Side-chain swaps in a nanobody modeled against IscA

The target was the Fe-S cluster assembly iron-binding protein IscA from Pseudonocardiaceae.

Target sequence: MLALTETAAEAISNILETNEMPEGSGLRIAATPNMAEEGLELSVAPNPAADDTVLEGGGAVIFLEPMAASALDDKVLDVERIPENESDGSGDEYRFAITPQSELQG

Starting nanobody, numbered sequentially along the chain: QLQLVESGGGLVQAGGSLRLSCTASGSFNNMGWFRQGPGKEREFVAVIGSYDGNTYYVDSVKGRFTISRDNAKNTLYLQMNSLKSEDTAVYYCAATRGGYSYKQYWGKGTRVTVSS

Predicted complex (target, then binder):
């Protein structure tokens, strides 16, 4: 099962709050066809899809698309918040880091 | 550089229809629509995934609005039918770029006014 750092849970909660998402919303994480090179597809969503795995923790709500759920099962998700600088106006950037849970034992 | 440009807003009578467009000047994964009504906070309207084409709508527009995209034209659409006065808002195109990063990019918005 995907594990979240406390920082990741806080960041995901902030994303949902900043977008004023309705109750029951979450950050949806989907696998891309070439996840190793293209990464993940991340979006806010008002509800999970029928086959999504729902994770809740530390105020965060995540919807995992089935292939993402499988790919992230043995992983830890961490997040670094990069505050908006004054040149863009697009809001903060959140950089996701994914590491194997097994590295903590080696 | 990376820009989202909305068009198609205007004045329409209740029960009418409008089609909004958003043209992107770069490559984006998820694209969607938000709106901000007078005196209200910006709210989510709809989003469409780039790979699976799955769509998600806020309950208040479900069955009336249809989100779609044309990847060849790099353009997002919102077909709005059976418009109501509560749909009056500035509609914003929003998009994210893929990878291991989440950052939401915004257009400048297009105004939709629904008169009774």
């Amino acid at each position: 099962m995907l594990a979240l750092t406390e920082t990741a849970a806080e960041a995901i909660s902030n994303i949902l709050e900043t977008n004023e998402m309705p109750e029951g919303s979450g950050l949806r994480i989907a696998a891309t066809p070439n996840m190793a090179e293209e990464g993940l597809e991340l979006s806010v969503a008002p509800n999970p899809a029928a086959d999504d795995t729902v994770l809740e923790g530390g105020g965060a709500v995540i919807f995992l698309e089935p292939m993402a759920a499988s790919a992230l099962d043995d992983k830890v998700l961490d997040v670094e918040r990069i505050p908006e600088n004054e040149s863009d106006g697009s809001g903060d950037e959140y950089r996701f880091a994914i590491t194997p849970q097994s590295e903590l034992q080696g | 550089q990376l820009q989202l440009v909305e068009s198609g807003g205007g004045l329409v009578q209740a029960g009418g229809s409008l089609r909004l467009s958003c043209t992107a000047s770069g490559s984006f994964n998820n694209m969607g629509w938000f709106r901000q009504g007078p005196g209200k906070e910006r709210e989510f309207v709809a989003v469409i995934g780039s790979y699976d084409g799955n769509t998600y709508y806020v309950d208040s527009v479900k069955g009336r609005f249809t989100i779609s995209r044309d990847n060849a034209k790099n353009t997002l659409y919102l077909q709005m039918n059976s418009l109501k006065s509560e749909d009056t808002a500035v509609y914003y195109c929003a998009a994210t770029r893929g990878g291991y990063s989440y950052k939401q990019y915004w257009g400048k918005g297009t105004r939709v006014t629904v008169s009774s």

All structures were modeled, and every statement about binding is a prediction from those models rather than a measurement.

The first mutant, Q104M, was predicted to bind about as well as the starting design, which remained the template. Binder Q104 had donated or accepted a hydrogen bond at target N19, whereas methionine only grazed N19 and V44 of the target. That bond therefore appeared to be dispensable, although a nonpolar replacement offered no advantage.

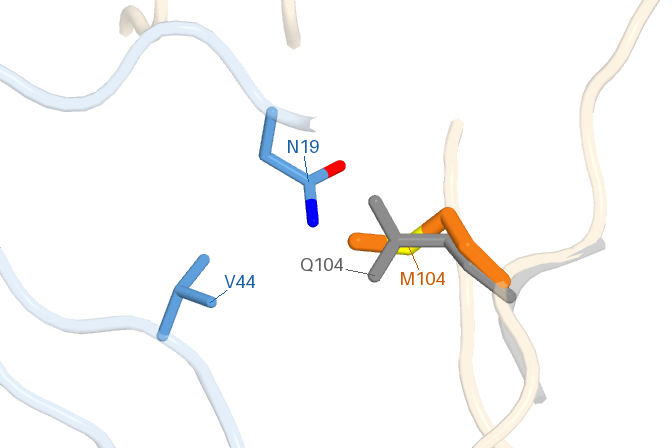
Q104M beside target N19 and V44, with the old side chain in gray, the new one in orange and target residues in blue. Dashes in these pictures mark polar contacts in a single prediction; the discussion ignores those that don't recur across predictions.

Y51S+K103R+Q104R was a far poorer predicted binder. In the template, Y51 lay against target T32 and P33 and hydrogen-bonded to E38, K103 formed a salt bridge with target D88, and Q104 bonded to target N19. The mutant could not be placed reliably on IscA, so its contacts were unknown, and the loss could not be assigned to any one swap.

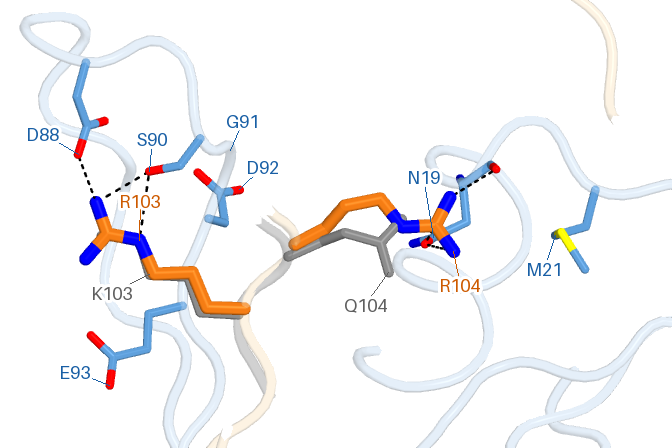
K103R and Q104R with target N19, D88, S90 and E93 among the surrounding residues.

Y51M left predicted binding essentially unchanged and was not carried forward. Methionine preserved the contacts with target T32 and P33 and gave up the hydrogen bond to E38, while meeting target E41 and bonding to it through the binder backbone. Elsewhere, binder Y56 reached target N47. These gains may have balanced the lost bond.

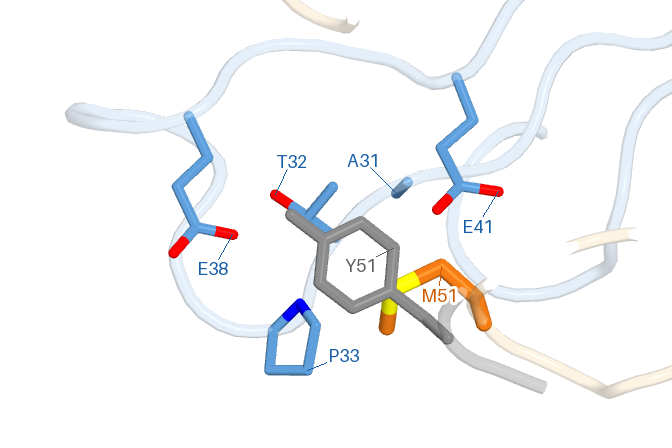
Y51M among target T32, P33, E38 and E41.

The combination N30Y+Y102M+K103N was computed to be highly unfavorable. Binder N30 had hydrogen-bonded to target S43 and the backbone of L42, Y102 had sat among target I15, L27, L42 and Y94, and K103 had paired with target D88. No dependable arrangement of the complex emerged. Crowding at position 30, removal of the ring and removal of the charge were all possible causes, but they could not be separated.

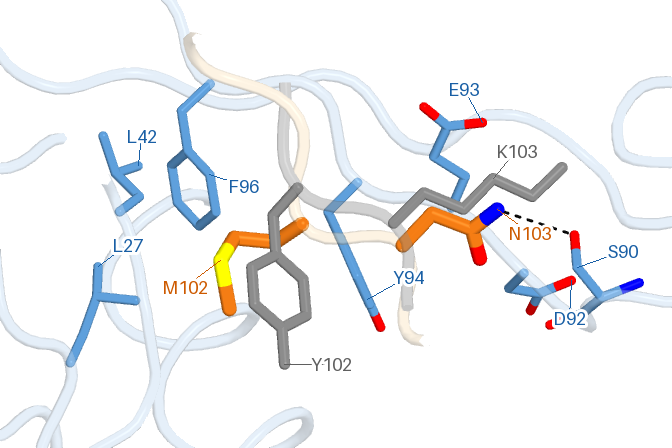
Y102M and K103N near target L27, L42, S90, E93 and Y94.

With Y102F, expected binding was about the same, and the template stayed as it was. Phenylalanine retained the contacts with target I15, L27, L42 and Y94, kept the main-chain hydrogen bond with Y94 and also reached S43. In this largely hydrophobic pocket, the tyrosine hydroxyl seemed to contribute little.

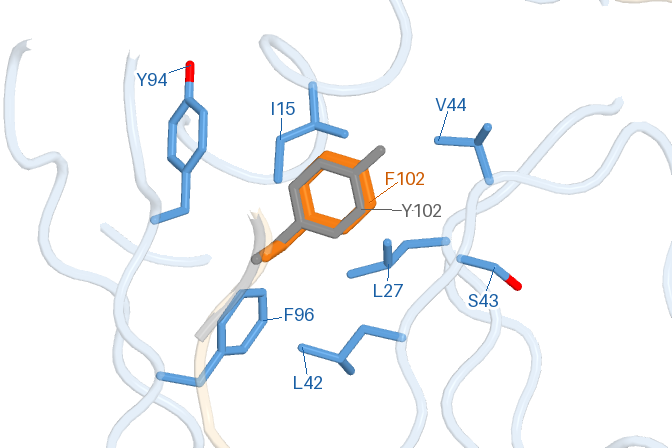
Y102F surrounded by target I15, L27, L42, S43 and Y94.

Y56F was a better predicted binder and became the template. Binder Y56 had hydrogen-bonded to target R28 and rested against R28, A45 and P46. Phenylalanine lost the bond but kept those neighbors and extended to target N47 and A49. Alanine, proline and the aliphatic part of arginine offer a fairly nonpolar surface, on which the ring may have settled more fully without a hydroxyl to accommodate.

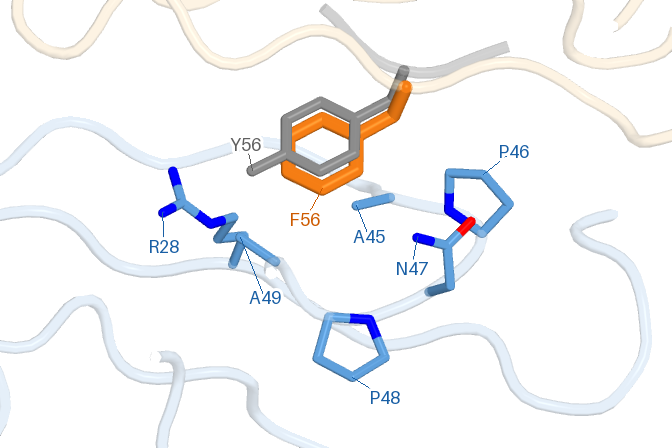
Y56F against target R28 and the stretch from A45 to A49.

Y102F, repeated on the new template, was again computed to be neutral and was set aside. Both rings touched target I15, L27, L42, S43 and Y94, and the backbone hydrogen bond with Y94 persisted. The pocket appeared to accept either aromatic residue equally well.

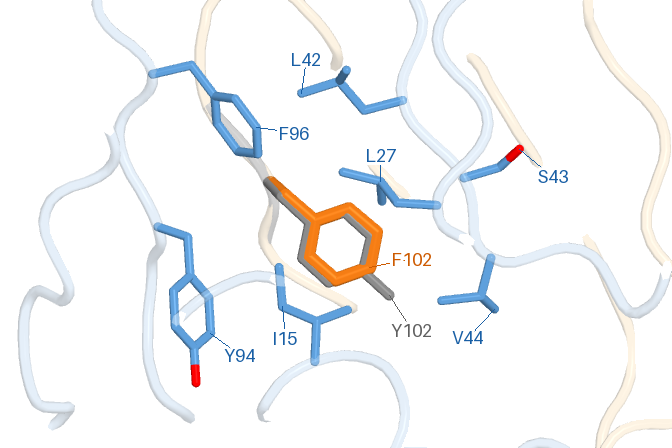
Y102F in the Y56F background, with target I15, L27, L42, S43 and Y94.

Y51A+Q104H+Y105R was expected to be a weaker binder. Alanine at binder position 51 lost target T32 and P33, although it stayed against target E41 and gained a backbone hydrogen bond to it. H104 preserved the bond to target N19, and R105 formed a salt bridge with target D88, which the tyrosine had only brushed. Beyond the swapped sites, binder Y100 lost its bond to the backbone of target M35, and binder S101 no longer leaned on target E93. The new salt bridge apparently did not offset these losses, though no individual swap could be blamed.

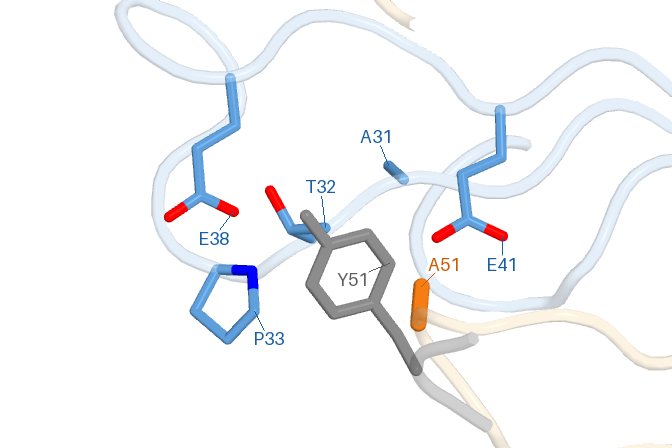
Y51A with target A31, T32, P33, E38 and E41.

F56M was computed to be unfavorable. Methionine kept target P46, N47 and A49 and picked up P48, but it left R28 and A45. A flat ring could evidently span the surface from the arginine to the neighboring loop, whereas the flexible chain followed the loop alone. Hydrophobicity by itself thus seemed insufficient here.

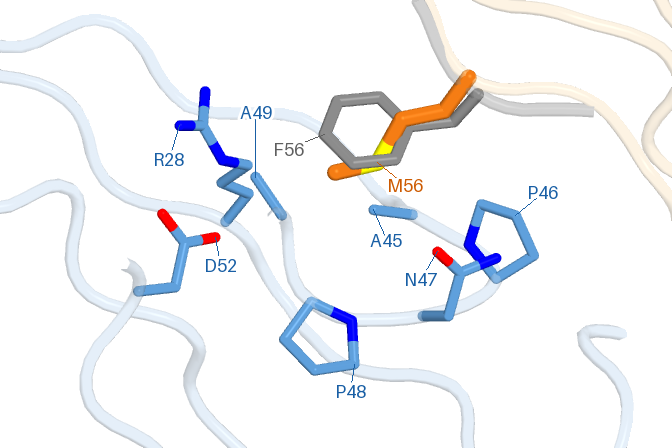
F56M alongside target R28, A45, P46, N47, P48 and A49.

At the same position, F56H gave a poorer predicted binder than the template. Histidine touched target A45, P46 and A49 and hydrogen-bonded to the backbone of N47, but like methionine it lost R28. Together with the original tyrosine, these variants suggested that the site preferred broad coverage by a nonpolar ring to an added hydrogen bond. F56 was retained.

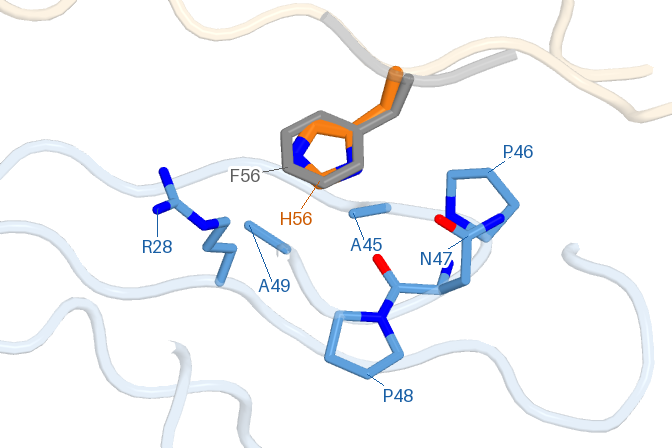
F56H near target R28, A45, P46, N47 and A49.

K103R made no appreciable difference to predicted binding and was not adopted. Lysine had formed a salt bridge with target D88, a hydrogen bond with S90 and a contact with E93. Arginine paired with target E84 instead, maintained the S90 bond and the E93 contact, and bonded to the backbone of G91. This acidic, glycine-containing stretch seemed to offer alternative partners of similar value to a positive side chain.

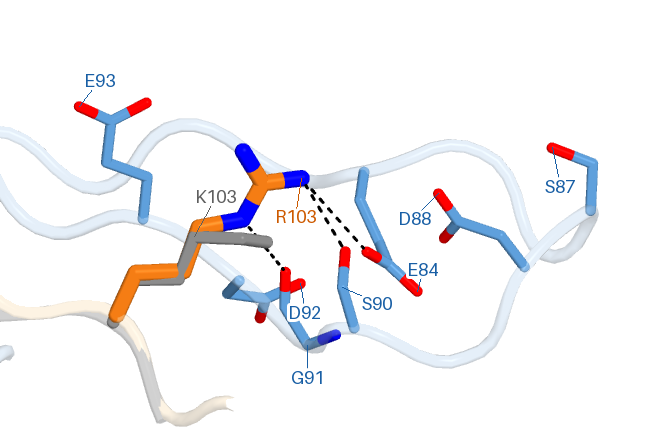
K103R among target E84, D88, S90, G91 and E93.

N54Y was expected to bind more weakly than the template. Binder N54 had made only glancing contact with target R28 and A49, and the tyrosine settled directly against R28. At the same time, binder F56 lost target R28 and A45 and gained P48, much as methionine had at that position. The added ring probably competed with F56 for the same surface, so that a local gain came at a neighbor's expense.

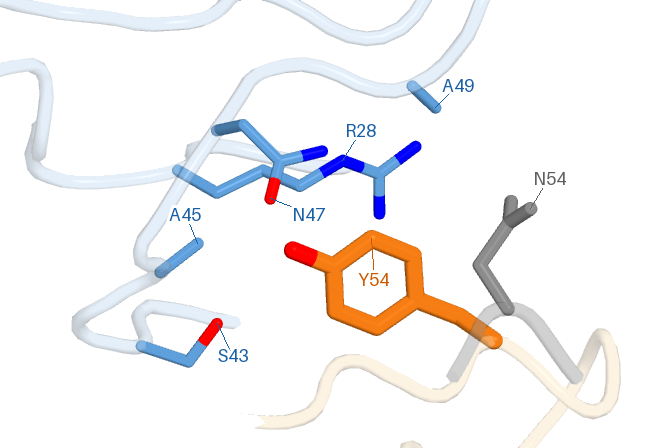
N54Y with target R28, S43, A45, N47 and A49.

N30S+Y102F+K103L was computed to be favorable, and all three swaps entered the template. Binder S30 stayed against target E41 but gave up the contact and hydrogen bond with S43. F102 remained in the hydrophobic pocket, touching target V44 in place of Y94 while keeping the backbone bond with Y94. L103 lost the salt bridge to target D88 and the bond to S90, lying instead against D88 and E93, and binder Y105 closed in on D88. Because Y102F alone had been neutral, the gain plausibly involved the other swaps or the combination. The contacts, which showed mainly lost polar bonds, did not explain it.

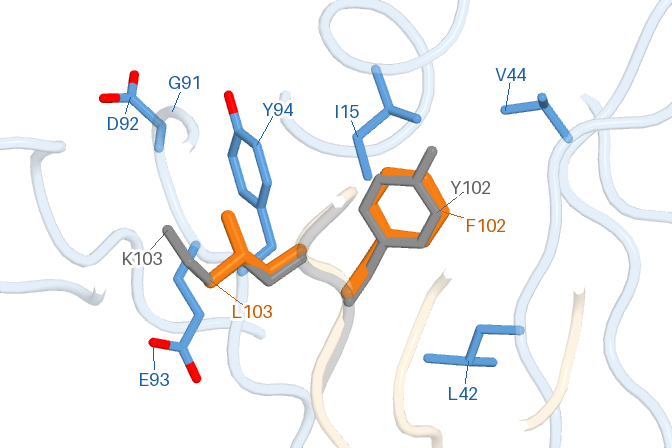
Y102F and K103L with target I15, L42, V44, E93 and Y94.

G49S was expected to be a stronger binder and was carried forward. Glycine had scarcely reached target E41, whereas the serine hydrogen-bonded to it. Nearby, binder Y51 exchanged target P33 for A30 and A31 and bonded to the backbone of E38, and binder D52 was no longer close to the like charge of target E41. A small hydroxyl donor suits a carboxylate, and the benefit may have come from both that bond and the adjustments around it.

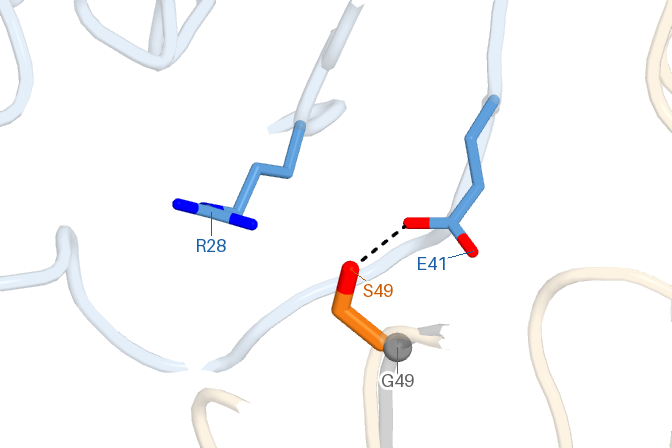
G49S beside target R28 and E41.

F56M+L103I+Y105R was a much poorer predicted binder. M56 again abandoned target R28 and A45 and picked up P48, while binder N54 moved against R28. I103 kept target E93 but lost G89. R105 replaced the tyrosine's hydrogen bond to target D88 and contact with G89 by a salt bridge to E86. F56M had been unfavorable alone and probably contributed, but the shares of the other swaps were unresolved.

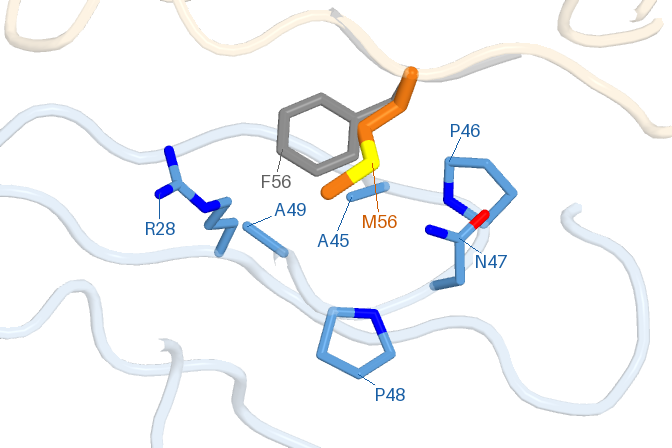
The F56M swap of this mutant, with target R28 and A45 through A49.

G98A was computed to be roughly neutral, leaving the template unchanged. Binder G98 lay just within reach of target L40, and alanine skimmed both L40 and E38. There appeared to be room for a methyl group but little surface for it to bury.

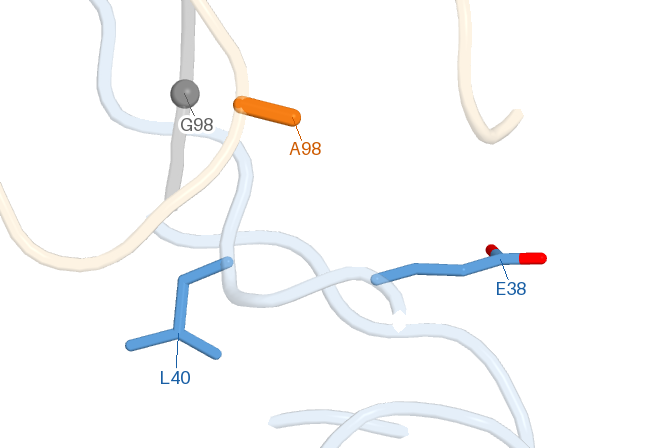
G98A next to target E38 and L40.

F102K was expected to be a far weaker binder. The phenylalanine had been enclosed by target I15, L27, L42, S43, V44 and Y94, with its backbone bonded to Y94. The lysine mutant yielded no trustworthy binding geometry, so its contacts could not be described. Since tyrosine and phenylalanine were both accepted here, the likely cause was the loss of the ring together with the cost of burying a charge among nonpolar residues.

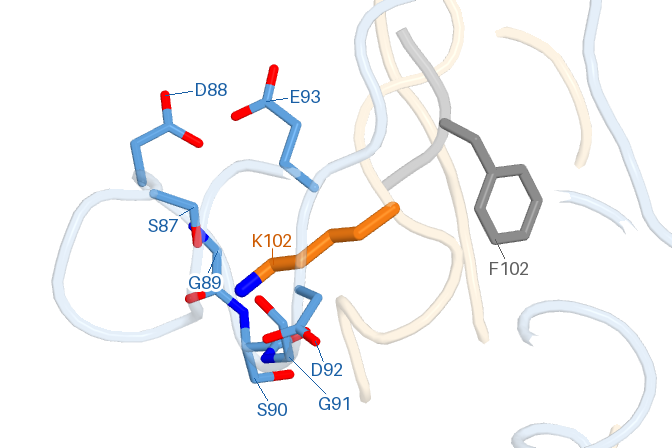
F102K laid onto the template's pose, with target residues S87 through E93 drawn.

The best design was therefore the template carrying N30S+G49S+Y56F+Y102F+K103L. It was a far better predicted binder than the starting nanobody, and its interface was modeled with confidence.

Final sequence: QLQLVESGGGLVQAGGSLRLSCTASGSFNSMGWFRQGPGKEREFVAVISSYDGNTFYVDSVKGRFTISRDNAKNTLYLQMNSLKSEDTAVYYCAATRGGYSFLQYWGKGTRVTVSS

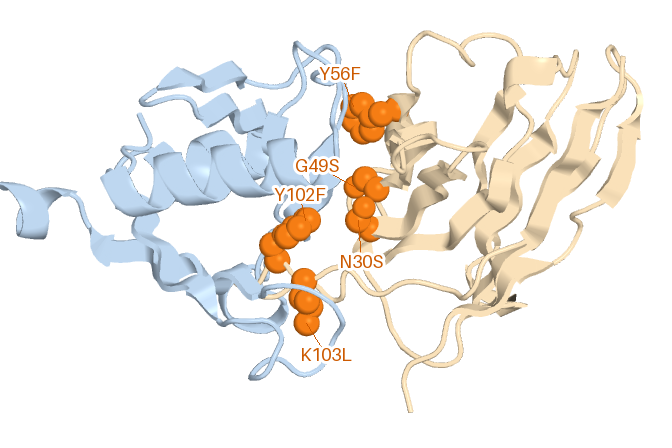
The whole final complex, with the target in pale blue, the binder in pale orange and the side chains that differ from the start as orange spheres.

Overall, the predictions favored a binder with aromatic side chains on two separate patches of IscA. Binder position 102 suited phenylalanine or tyrosine, set among target I15, L27, L42 and Y94. Position 56 did best with phenylalanine, which spanned target R28, A45 and the adjoining loop. Around the first patch, binder G99, Y100 and F102 formed main-chain hydrogen bonds with target L40, F96 and Y94, respectively, and near the second, binder D52 formed a salt bridge with target R28. Positions 52, 99 and 100 were never varied, so their importance was only inferred from the structure.

Around target E41, the predictions favored a small hydrogen-bond donor at binder position 49 and accepted serine at 30, while tyrosine or methionine at 51 covered the surface near target T32. Binder positions 98, 103 and 104 were more permissive, and leucine served at 103 in the best design despite its acidic surroundings. The models disfavored lysine in the pocket at 102, methionine or histidine at 56, and a bulky ring at 54 that could displace F56. Shortening residue 51 or placing arginine at 105 occurred only in unfavorable combinations, which made those swaps suspect without isolating their effects. A new salt bridge or hydrogen bond did not by itself ensure better predicted binding, and every favorable mutant kept both aromatic patches occupied.